# Designing a minibinder against a phosphoglycerate mutase-like protein

The target is a phosphoglycerate mutase-like protein from Glomeromycetes.

Target sequence: MLETIYFTRHGHRSDWIVPVLNNCYPTGLFYDPQLSPHGCNQAKELAQYFVNNTIQLDKIYSSPLFRTVQTANYVAENLDLEILVENGLGEWEIPEPASTSKLREFFPRINTLYTSVSNHPKADETIQDVHDRLNKTMQEIISRCEAEGQIKSILLVGHAASVTAGVRAVLEDRLAVVNCGTCSLSKFVREGGKWKLRLNGDCSFLSGGEENNWAFD

Starting binder: MEFIEIDEEARELLIEISEYVIKRAKGKEKEKLEKLFEEFLDSEDDEEELNIKGNEAFEYANYLIQKHDF

Backbone model:
Amino acid sequence: MLETIYFTRHGHRSDWIVPVLNNCYPTGLFYDPQLSPHGCNQAKELAQYFVNNTIQLDKIYSSPLFRTVQTANYVAENLDLEILVENGLGEWEIPEPASTSKLREFFPRINTLYTSVSNHPKADETIQDVHDRLNKTMQEIISRCEAEGQIKSILLVGHAASVTAGVRAVLEDRLAVVNCGTCSLSKFVREGGKWKLRLNGDCSFLSGGEENNWAFD
Amino acid sequence: MEFIEIDEEARELLIEISEYVIKRAKGKEKEKLEKLFEEFLDSEDDEEELNIKGNEAFEYANYLIQKHDF
């Protein structure tokens, strides 16, 4: 039975320190930057948090963007797990990402047998569309984990909007205040058949503290 | 942000970036970037003006990307 759900947001972006025209994009898409060196350090600290606290994960899901897979990959390496690329975790208002096969050239831990819940969302989503998408995505991920059996703990790696909407979906509270700094950690525990939020965008394990928090307007 | 020489490759990318940001920006921010972008497009006949206007549009587009997490 699924007992624990973690959410994290990708680390600090390379295009926040190297202007877009000067940056290198591994997938060739300017809206698909990799992590900055600082973002890589945040992801390493996140990965170390799971080791330091002896946390076992059964599955890691990532948005199809390079920076989220890169963040997920630090955790996956430490825990010897595969990465499941899930289009439903995609960011709000983003054009079509690189293919999973292109991403696998950089991240061999991607499991190409995983079937995403949905196609990549359209770029003109409203705020409500994002929330509806994450409601559907989280319902289906939870259902698949329960049906498979022996899945107790999962990590989802997303973006500011998709993590916020995903946390709200599991909490069943469309208006919940969600903290989502880069590489912040939110944690749900199942208690009495209900999901309880035990960490809300926790950054205590990050050497730089909370950075780049975001909210819907 | 450092000034960048706007060669053909940079010009094409700046157009893509500006259109991406304009589609997502709202209100006065959108209007400002639209104006800067149009001035850049109108400067094609003067290499020095092209570089100045290109960098102005790029700087504002990049600022909006970072501000709004576009």
């Amino acid at each position: 039975m699924l007992e624990t759900i973690y959410f994290t947001r990708h680390g600090h972006r390379s295009d926040w320190i190297v202007p877009v025209l000067n940056n290198c994009y591994p997938t060739g898409l300017f809206y698909d930057p990799q992590l900055s060196p600082h973002g890589c350090n945040q992801a390493k600290e996140l990965a170390q948090y799971f080791v330091n606290n002896t946390i076992q994960l059964d599955k890691i899901y990532s948005s199809p963007l390079f920076r989220t897979v890169q963040t997920a990959n630090y955790v996956a390496e430490n825990l010897d797990l595969e990465i499941l690329v899930e289009n439903g975790l995609g960011e709000w208002e983003i054009p079509e990402p690189a293919s999973t096969s292109k991403l696998r050239e950089f991240f061999p831990r991607i499991n190409t047998l995983y079937t995403s819940v949905s196609n990549h969302p359209k770029a003109d989503e409203t705020i409500q569309d994002v929330h509806d998408r994450l409601n559907k995505t989280m319902q289906e991920i939870i259902s698949r984990c329960e049906a498979e059996g022996q899945i107790k703990s999962i990590l989802l790696v997303g973006h500011a909007a998709s993590v916020t909407a995903g946390v709200r979906a599991v909490l069943e509270d469309r208006l919940a205040v969600v903290n989502c700094g880069t590489c912040s950690l939110s944690k749900f525990v199942r208690e009495g058949g209900k999901w309880k939020l035990r960490l809300n965008g926790d950054c205590s394990f990050l050497s730089g503290g909370e950075e780049n928090n975001w909210a819907f307007d | 942000m450092e000034f960048i020489e706007i060669d053909e490759e940079a010009r094409e990318l700046l157009i893509e970036i500006s259109e991406y940001v304009i589609k997502r920006a709202k209100g006065k921010e959108k209007e400002k970037l639209e104006k800067l972008f149009e001035e850049f497009l109108d400067s094609e006949d003067d290499e020095e003006e092209l570089n100045i206007k290109g960098n102005e549009a790029f700087e504002y587009a990049n600022y909006l990307i970072q501000k709004h997490d576009f």

All structures and mutation effects here come from computation, not from experiment.

## 1. Binder positions 4 and 17

Introduced into the starting design, p.Ile4Leu with p.Ile17Met produces a large predicted loss in binding. Originally, loop residue Ile4 has no stable target contact, while Ile17, in helix 1, rests against target Phe30. The candidate cannot be placed reliably on the target. Flexible methionine may fit the aromatic ring less well than branched isoleucine, but the two mutations cannot be judged separately. The starting design remains the incumbent, our best so far.

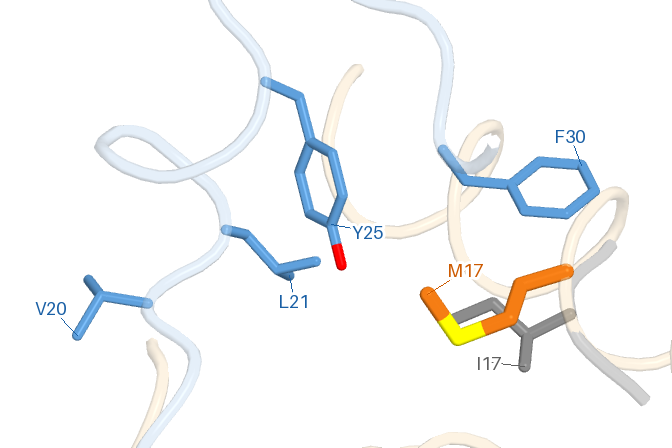
Binder p.Ile17Met near target Val20, Leu21, Tyr25 and Phe30, with the old side chain gray, the new one orange and target residues blue. Dashes in these pictures mark polar contacts in a single prediction; the description keeps to bonds found in a majority of the models.

## 2. Binder position 70

Note that p.Phe70Gln is expected to weaken the complex greatly. Phe70 ends the binder chain and hydrogen-bonds through its backbone to target Arg13. With glutamine, no dependable binding mode emerges. Glutamine offers the same backbone atoms, so that bond alone does not explain the loss; perhaps a large nonpolar side chain helps seat the tail. Phe70 stays.

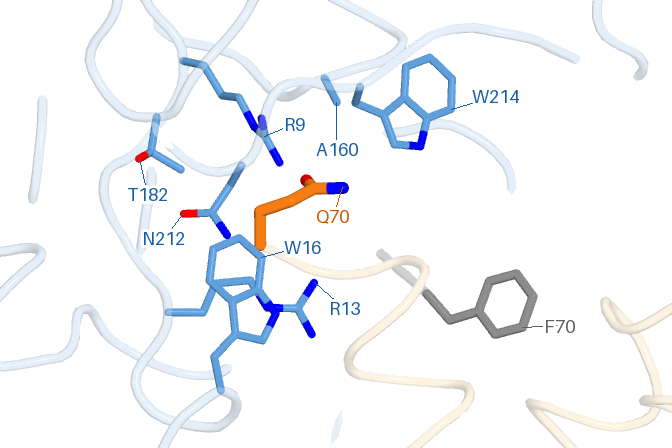
Binder p.Phe70Gln, overlaid on the earlier design's pose, near target Arg9, Arg13, Trp16 and Trp214.

## 3. Binder positions 24 and 68

For predicted binding, p.Arg24Phe with p.His68Asn is severely detrimental. Arg24, in helix 1, hydrogen-bonds to the backbone of target Glu93, and His68, in helix 3, grazes target Trp214. The candidate's placement is uncertain. A phenyl ring cannot donate arginine's hydrogen bond, which is a plausible cause, though Asn68 may contribute. Neither mutation is kept.

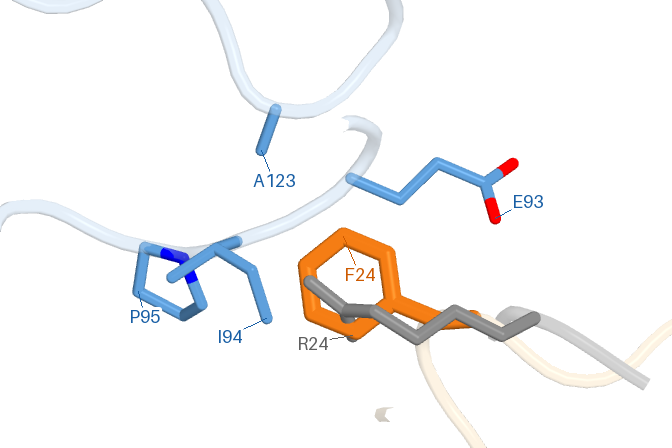
Binder p.Arg24Phe beside target Glu93, Ile94 and Pro95.

## 4. Binder positions 68 and 69

Introduced into the incumbent, p.His68Val with p.Asp69Tyr produces a steep drop in modelled binding. His68 only brushes target Trp214, but Asp69, in the tail, forms salt bridges with target Arg9 and Arg13, despite the like charge of target Glu91 nearby. The candidate yields no trustworthy complex. Bulky, neutral tyrosine cannot pair with the arginines as a carboxylate does, making it the likelier culprit. The incumbent stands.

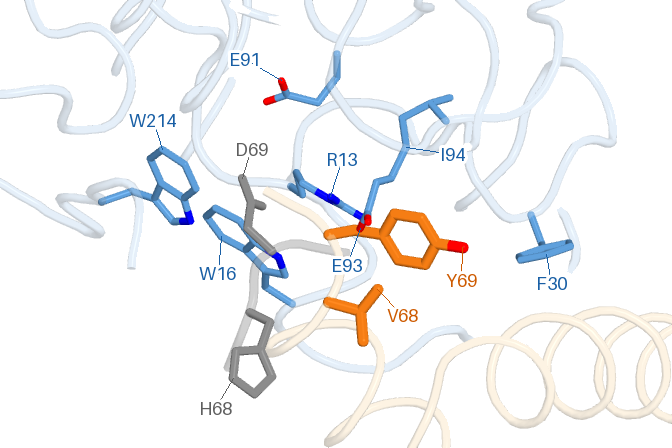
Binder p.Asp69Tyr and p.His68Val among target Arg13, Trp16, Glu91 and Trp214.

## 5. Binder positions 17 and 62

Together, p.Ile17Ser and p.Asn62Ile are expected to weaken the complex sharply. In the incumbent, Ile17 lies against target Phe30, and Asn62, in helix 3, lightly touches target Asp15 and Val20. Again the model finds no convincing arrangement. Serine removes nonpolar surface facing a ring, while isoleucine removes a polar group near an acid. Either could matter, and both are discarded.

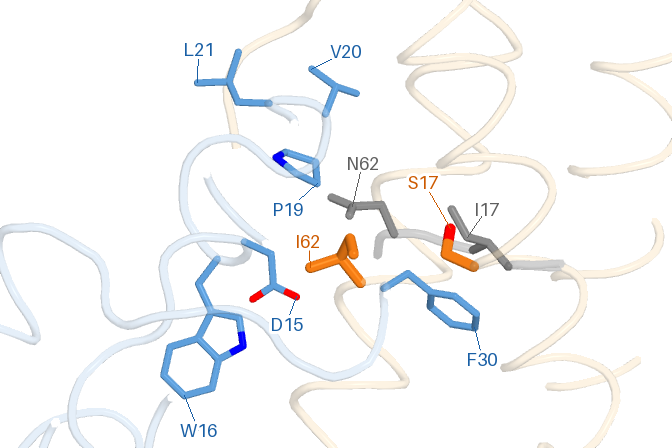
Binder p.Asn62Ile and p.Ile17Ser near target Asp15, Pro19, Val20 and Phe30.

## 6. Binder position 24

For predicted binding, p.Arg24Lys is beneficial. Lysine keeps arginine's hydrogen bond to the backbone of target Glu93 and adds a salt bridge with that residue. Both side chains are positive, so the advantage probably lies in geometry: the compact amine may reach backbone and carboxylate together. Elsewhere, binder Ile4 gains contact with target Val20 and binder Asn62 with target Pro19, while binder Tyr20 leaves target Pro95. This candidate becomes the incumbent.

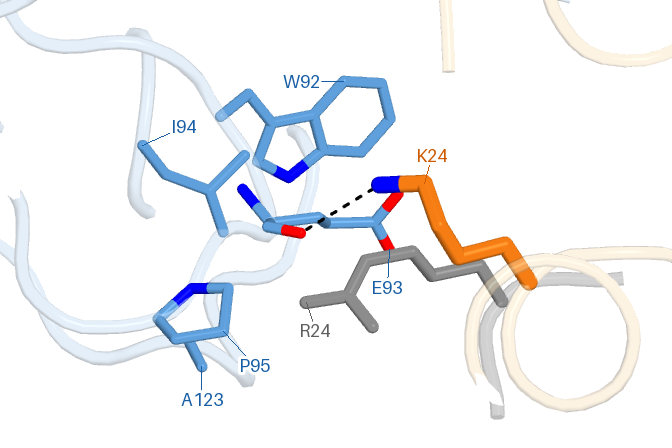
Binder p.Arg24Lys beside target Trp92, Glu93, Ile94 and Pro95.

## 7. Binder positions 66 and 70

Added to the incumbent, p.Gln66Arg with p.Phe70Met produces a predicted loss in binding. Like Gln66, Arg66 in helix 3 lies against target Trp16, and it adds a hydrogen bond to that residue's backbone. Met70 preserves the backbone bond to target Arg13, while binder Ile4 loses target Val20. The contacts at the mutated positions do not explain the decline, a reminder that an added hydrogen bond need not improve a design. The pair is dropped.

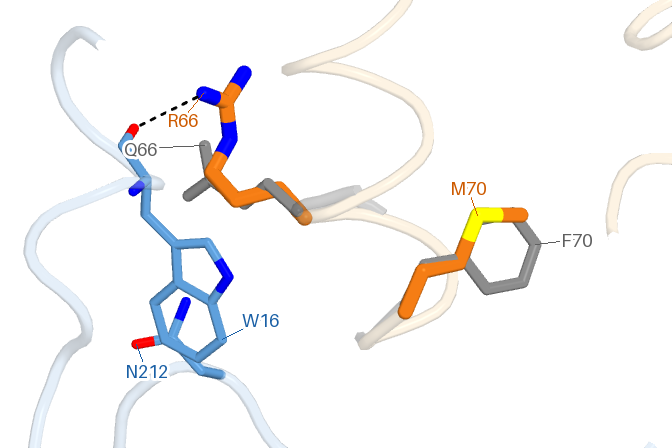
Binder p.Gln66Arg and p.Phe70Met with target Trp16 and Asn212.

## 8. Binder positions 9 and 13

Note that p.Glu9Asp with p.Leu13Glu is expected to weaken the complex substantially. Both sit in helix 1. The shorter Asp9 gives up a faint contact with target Asn22. Leu13 nestles against target Val20 and Tyr25, whereas Glu13 touches target Val20 and Leu21 and hydrogen-bonds to the backbone of target Asn22. Binder Ile4 and Asn62 also lose their contacts with target Val20 and Pro19, respectively. Placing a charge among nonpolar side chains probably costs more than the new bond repays. The incumbent is unchanged.

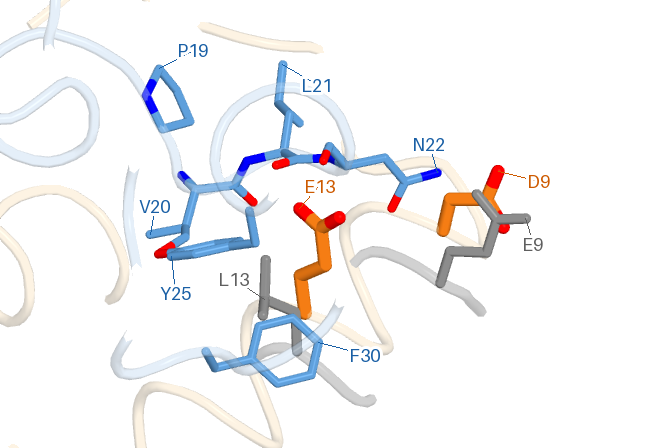
Binder p.Leu13Glu and p.Glu9Asp near target Val20, Leu21, Asn22 and Tyr25.

## 9. Binder positions 9 and 24

For modelled binding, p.Glu9Pro with p.Lys24His is strongly detrimental. Pro9 loses the light touch on target Asn22. His24 still meets target Glu93, but without lysine's hydrogen bond or salt bridge, and binder Tyr20 parts from target Tyr31. Histidine is shorter and mostly uncharged, and proline can disturb a helix, so both are suspects. Neither is carried forward.

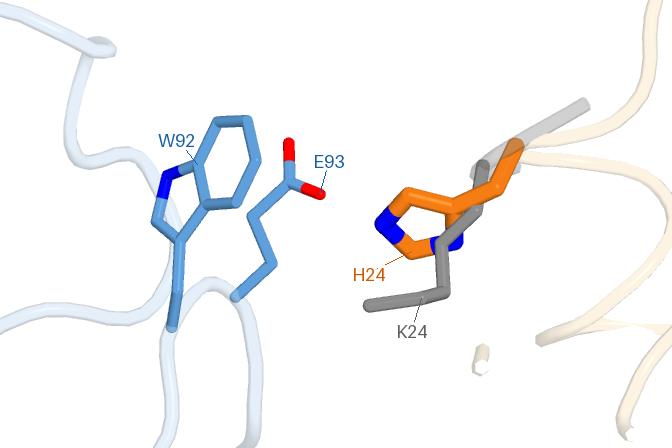
Binder p.Lys24His beside target Trp92 and Glu93.

## 10. Binder position 65

Introduced into the incumbent, p.Ile65Lys produces a loss in computed binding. Ile65, in helix 3, skims target Arg13, Asp15 and Trp16. Lysine forms a salt bridge with target Asp15 and a hydrogen bond to target Tyr25, but brings its positive charge close to target Arg13.

Other contacts shift too. Binder Ile4 moves from target Val20 to Pro19, and binder Asp69 gains target Trp214, while binder Tyr20 and Asn62 lose target Tyr31 and Pro19, respectively. Repulsion and lost packing may outweigh the new bonds. Ile65 stays.

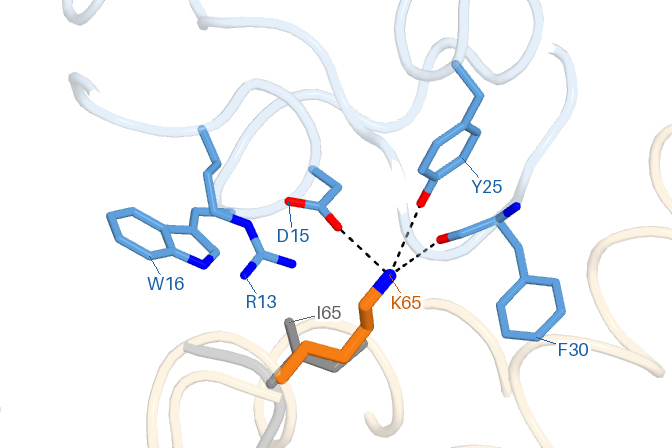
Binder p.Ile65Lys among target Arg13, Asp15, Trp16 and Tyr25.

## 11. Binder positions 62 and 66

The pair p.Asn62Ser and p.Gln66Glu is expected to strengthen the complex. Where Asn62 leaned on target Pro19, Ser62 hydrogen-bonds to the backbone of target Asp15. Glu66 keeps glutamine's contact with target Trp16 and adds a hydrogen bond to target Asn212. Binder Ile4 trades target Val20 for Pro19, and binder Tyr20 loses target Tyr31.

A small hydroxyl seems suited to approaching the target's backbone, and a carboxylate is a good acceptor for an amide. Each mutation adds a bond, so we cannot divide the credit. Both enter the incumbent.

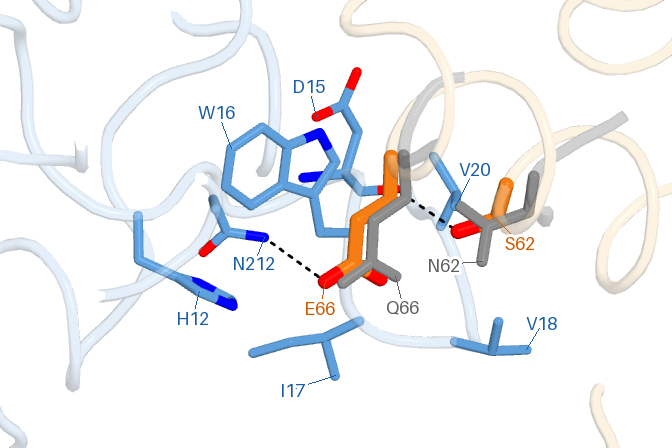
Binder p.Asn62Ser and p.Gln66Glu near target Asp15, Trp16 and Asn212.

## 12. Binder positions 2 and 24

For predicted binding, p.Glu2Tyr with p.Lys24Val is highly detrimental. Loop residue Glu2 touches target Pro19 and Lys24 holds target Glu93, but neither replacement keeps a stable target contact. Binder Ile17 shifts from target Phe30 to Val20, and binder Phe3 picks up target Val18. Short, uncharged valine cannot bond to the acid, which may let helix 1 slip, although Tyr2 could share the blame. The pair is rejected.

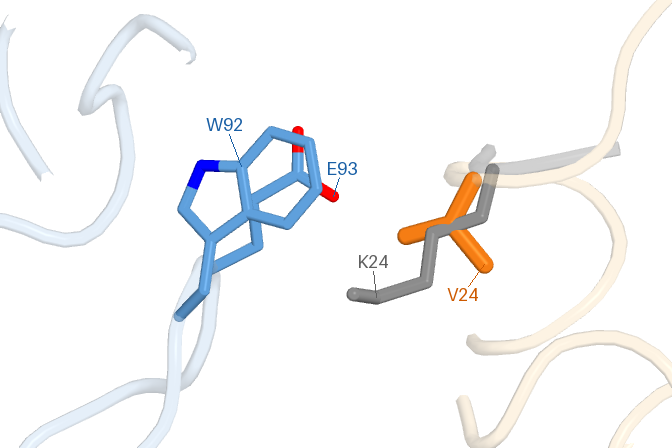
Binder p.Lys24Val beside target Trp92 and Glu93.

## 13. Binder positions 58 and 60

Introduced into the incumbent, p.Phe58Met with p.Tyr60Phe produces a predicted gain in binding. Both lie in helix 3. Phe58 contacts target Val20, while Met58 reaches target Pro19 as well. Position 60 has no lasting target contact before or after. Binder Ala10 and Leu14 now meet target Val20, and binder Ile4 exchanges target Pro19 for Val18.

Pliable methionine may let the helices close around this nonpolar target loop, though an indirect effect of Phe60 cannot be excluded. Both mutations are carried forward.

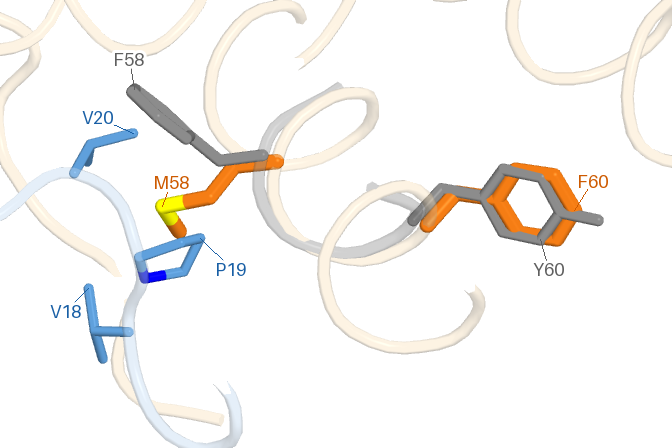
Binder p.Phe58Met and p.Tyr60Phe with target Val18, Pro19 and Val20.

## 14. Binder positions 24 and 69

Note that p.Lys24Tyr with p.Asp69Leu is expected to weaken the complex drastically. In the incumbent, Lys24 pairs with target Glu93, while Asp69 pairs with target Arg9 and Arg13 and touches target Trp214. The candidate has no credible placement. Neutral side chains cannot supply either charged anchor, which likely explains the result without showing which matters more. The incumbent stands.

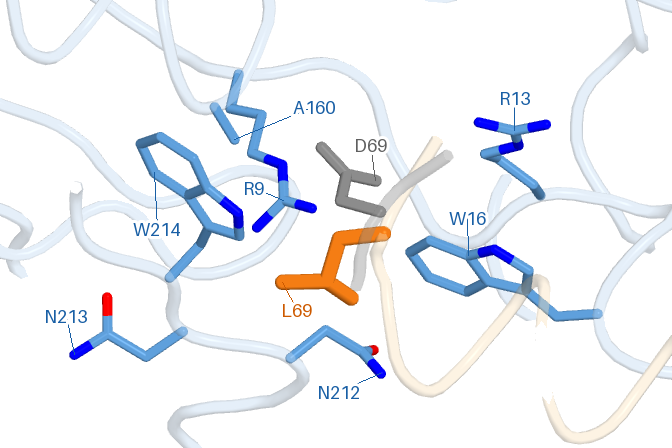
Binder p.Asp69Leu near target Arg9, Arg13, Trp16 and Trp214.

## 15. Binder positions 17 and 58

For computed binding, p.Ile17Lys with p.Met58Tyr is very detrimental. Lys17 retains isoleucine's contacts with target Pro19 and Phe30, adding a hydrogen bond to the latter's backbone and a salt bridge with target Asp15. However, it approaches the like charge of target Arg13. Tyr58 adds target Val18 to methionine's contacts, and binder Ile65 gains target Trp16, but binder Lys24 loses its salt bridge with target Glu93. Repulsion and this weakened anchor may outweigh the additions. Neither mutation is kept.

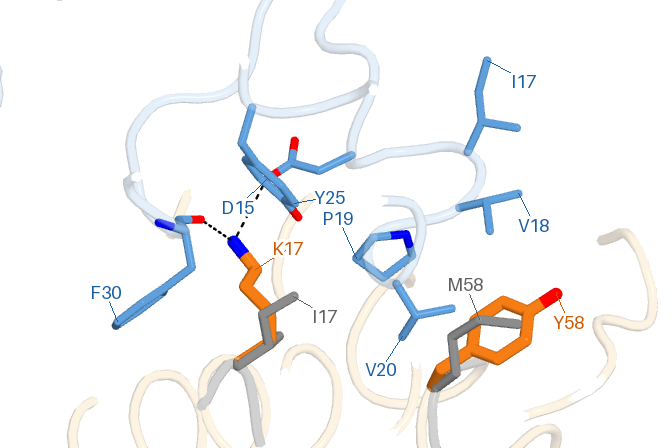
Binder p.Ile17Lys and p.Met58Tyr near target Asp15, Val18, Pro19, Val20 and Phe30.

## What this target asks of a binder

The best design overall is candidate 13, carrying p.Arg24Lys, p.Phe58Met, p.Tyr60Phe, p.Asn62Ser and p.Gln66Glu. Its interface is modelled with confidence, and its predicted binding is far better than the starting design's.

Final binder: MEFIEIDEEARELLIEISEYVIKKAKGKEKEKLEKLFEEFLDSEDDEEELNIKGNEAMEFASYLIEKHDF

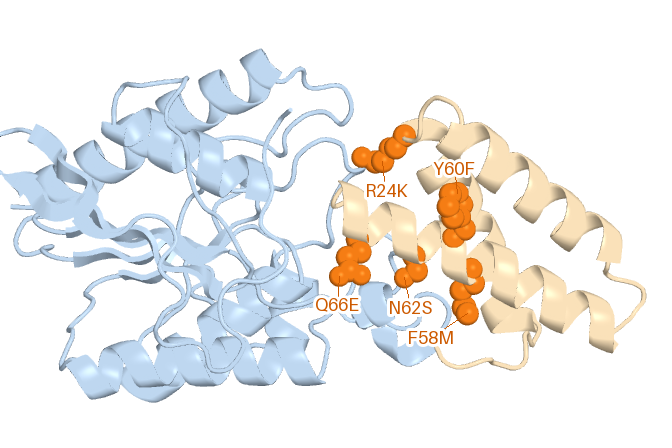
The final complex, with the target pale blue, the binder pale orange and side chains that differ from the start as orange spheres.

The predictions favor a charged anchor on either side of the interface: binder Lys24 for target Glu93, and binder Asp69 for target Arg9 and Arg13. Beside the latter, they favor keeping Phe70, whose backbone also bonds to target Arg13.

They also favor nonpolar side chains around the target loop from Val18 to Leu21, supplied by binder Ile4, Ala10, Leu13, Leu14 and Met58, with binder Ile17 and Tyr20 against target Phe30. In helix 3, the preferred combination is a small hydroxyl at position 62, bonding to the backbone of target Asp15 and Trp16, and glutamate at 66, meeting target Trp16 and Asn212.

The predictions disfavor neutral replacements at binder positions 24 and 69, glutamine at 70, and polar or charged residues at 13 and 17, though most of these lessons rest on paired mutations. They also argue against lysine at binder position 17 or 65, where reaching target Asp15 brings a positive charge close to target Arg13.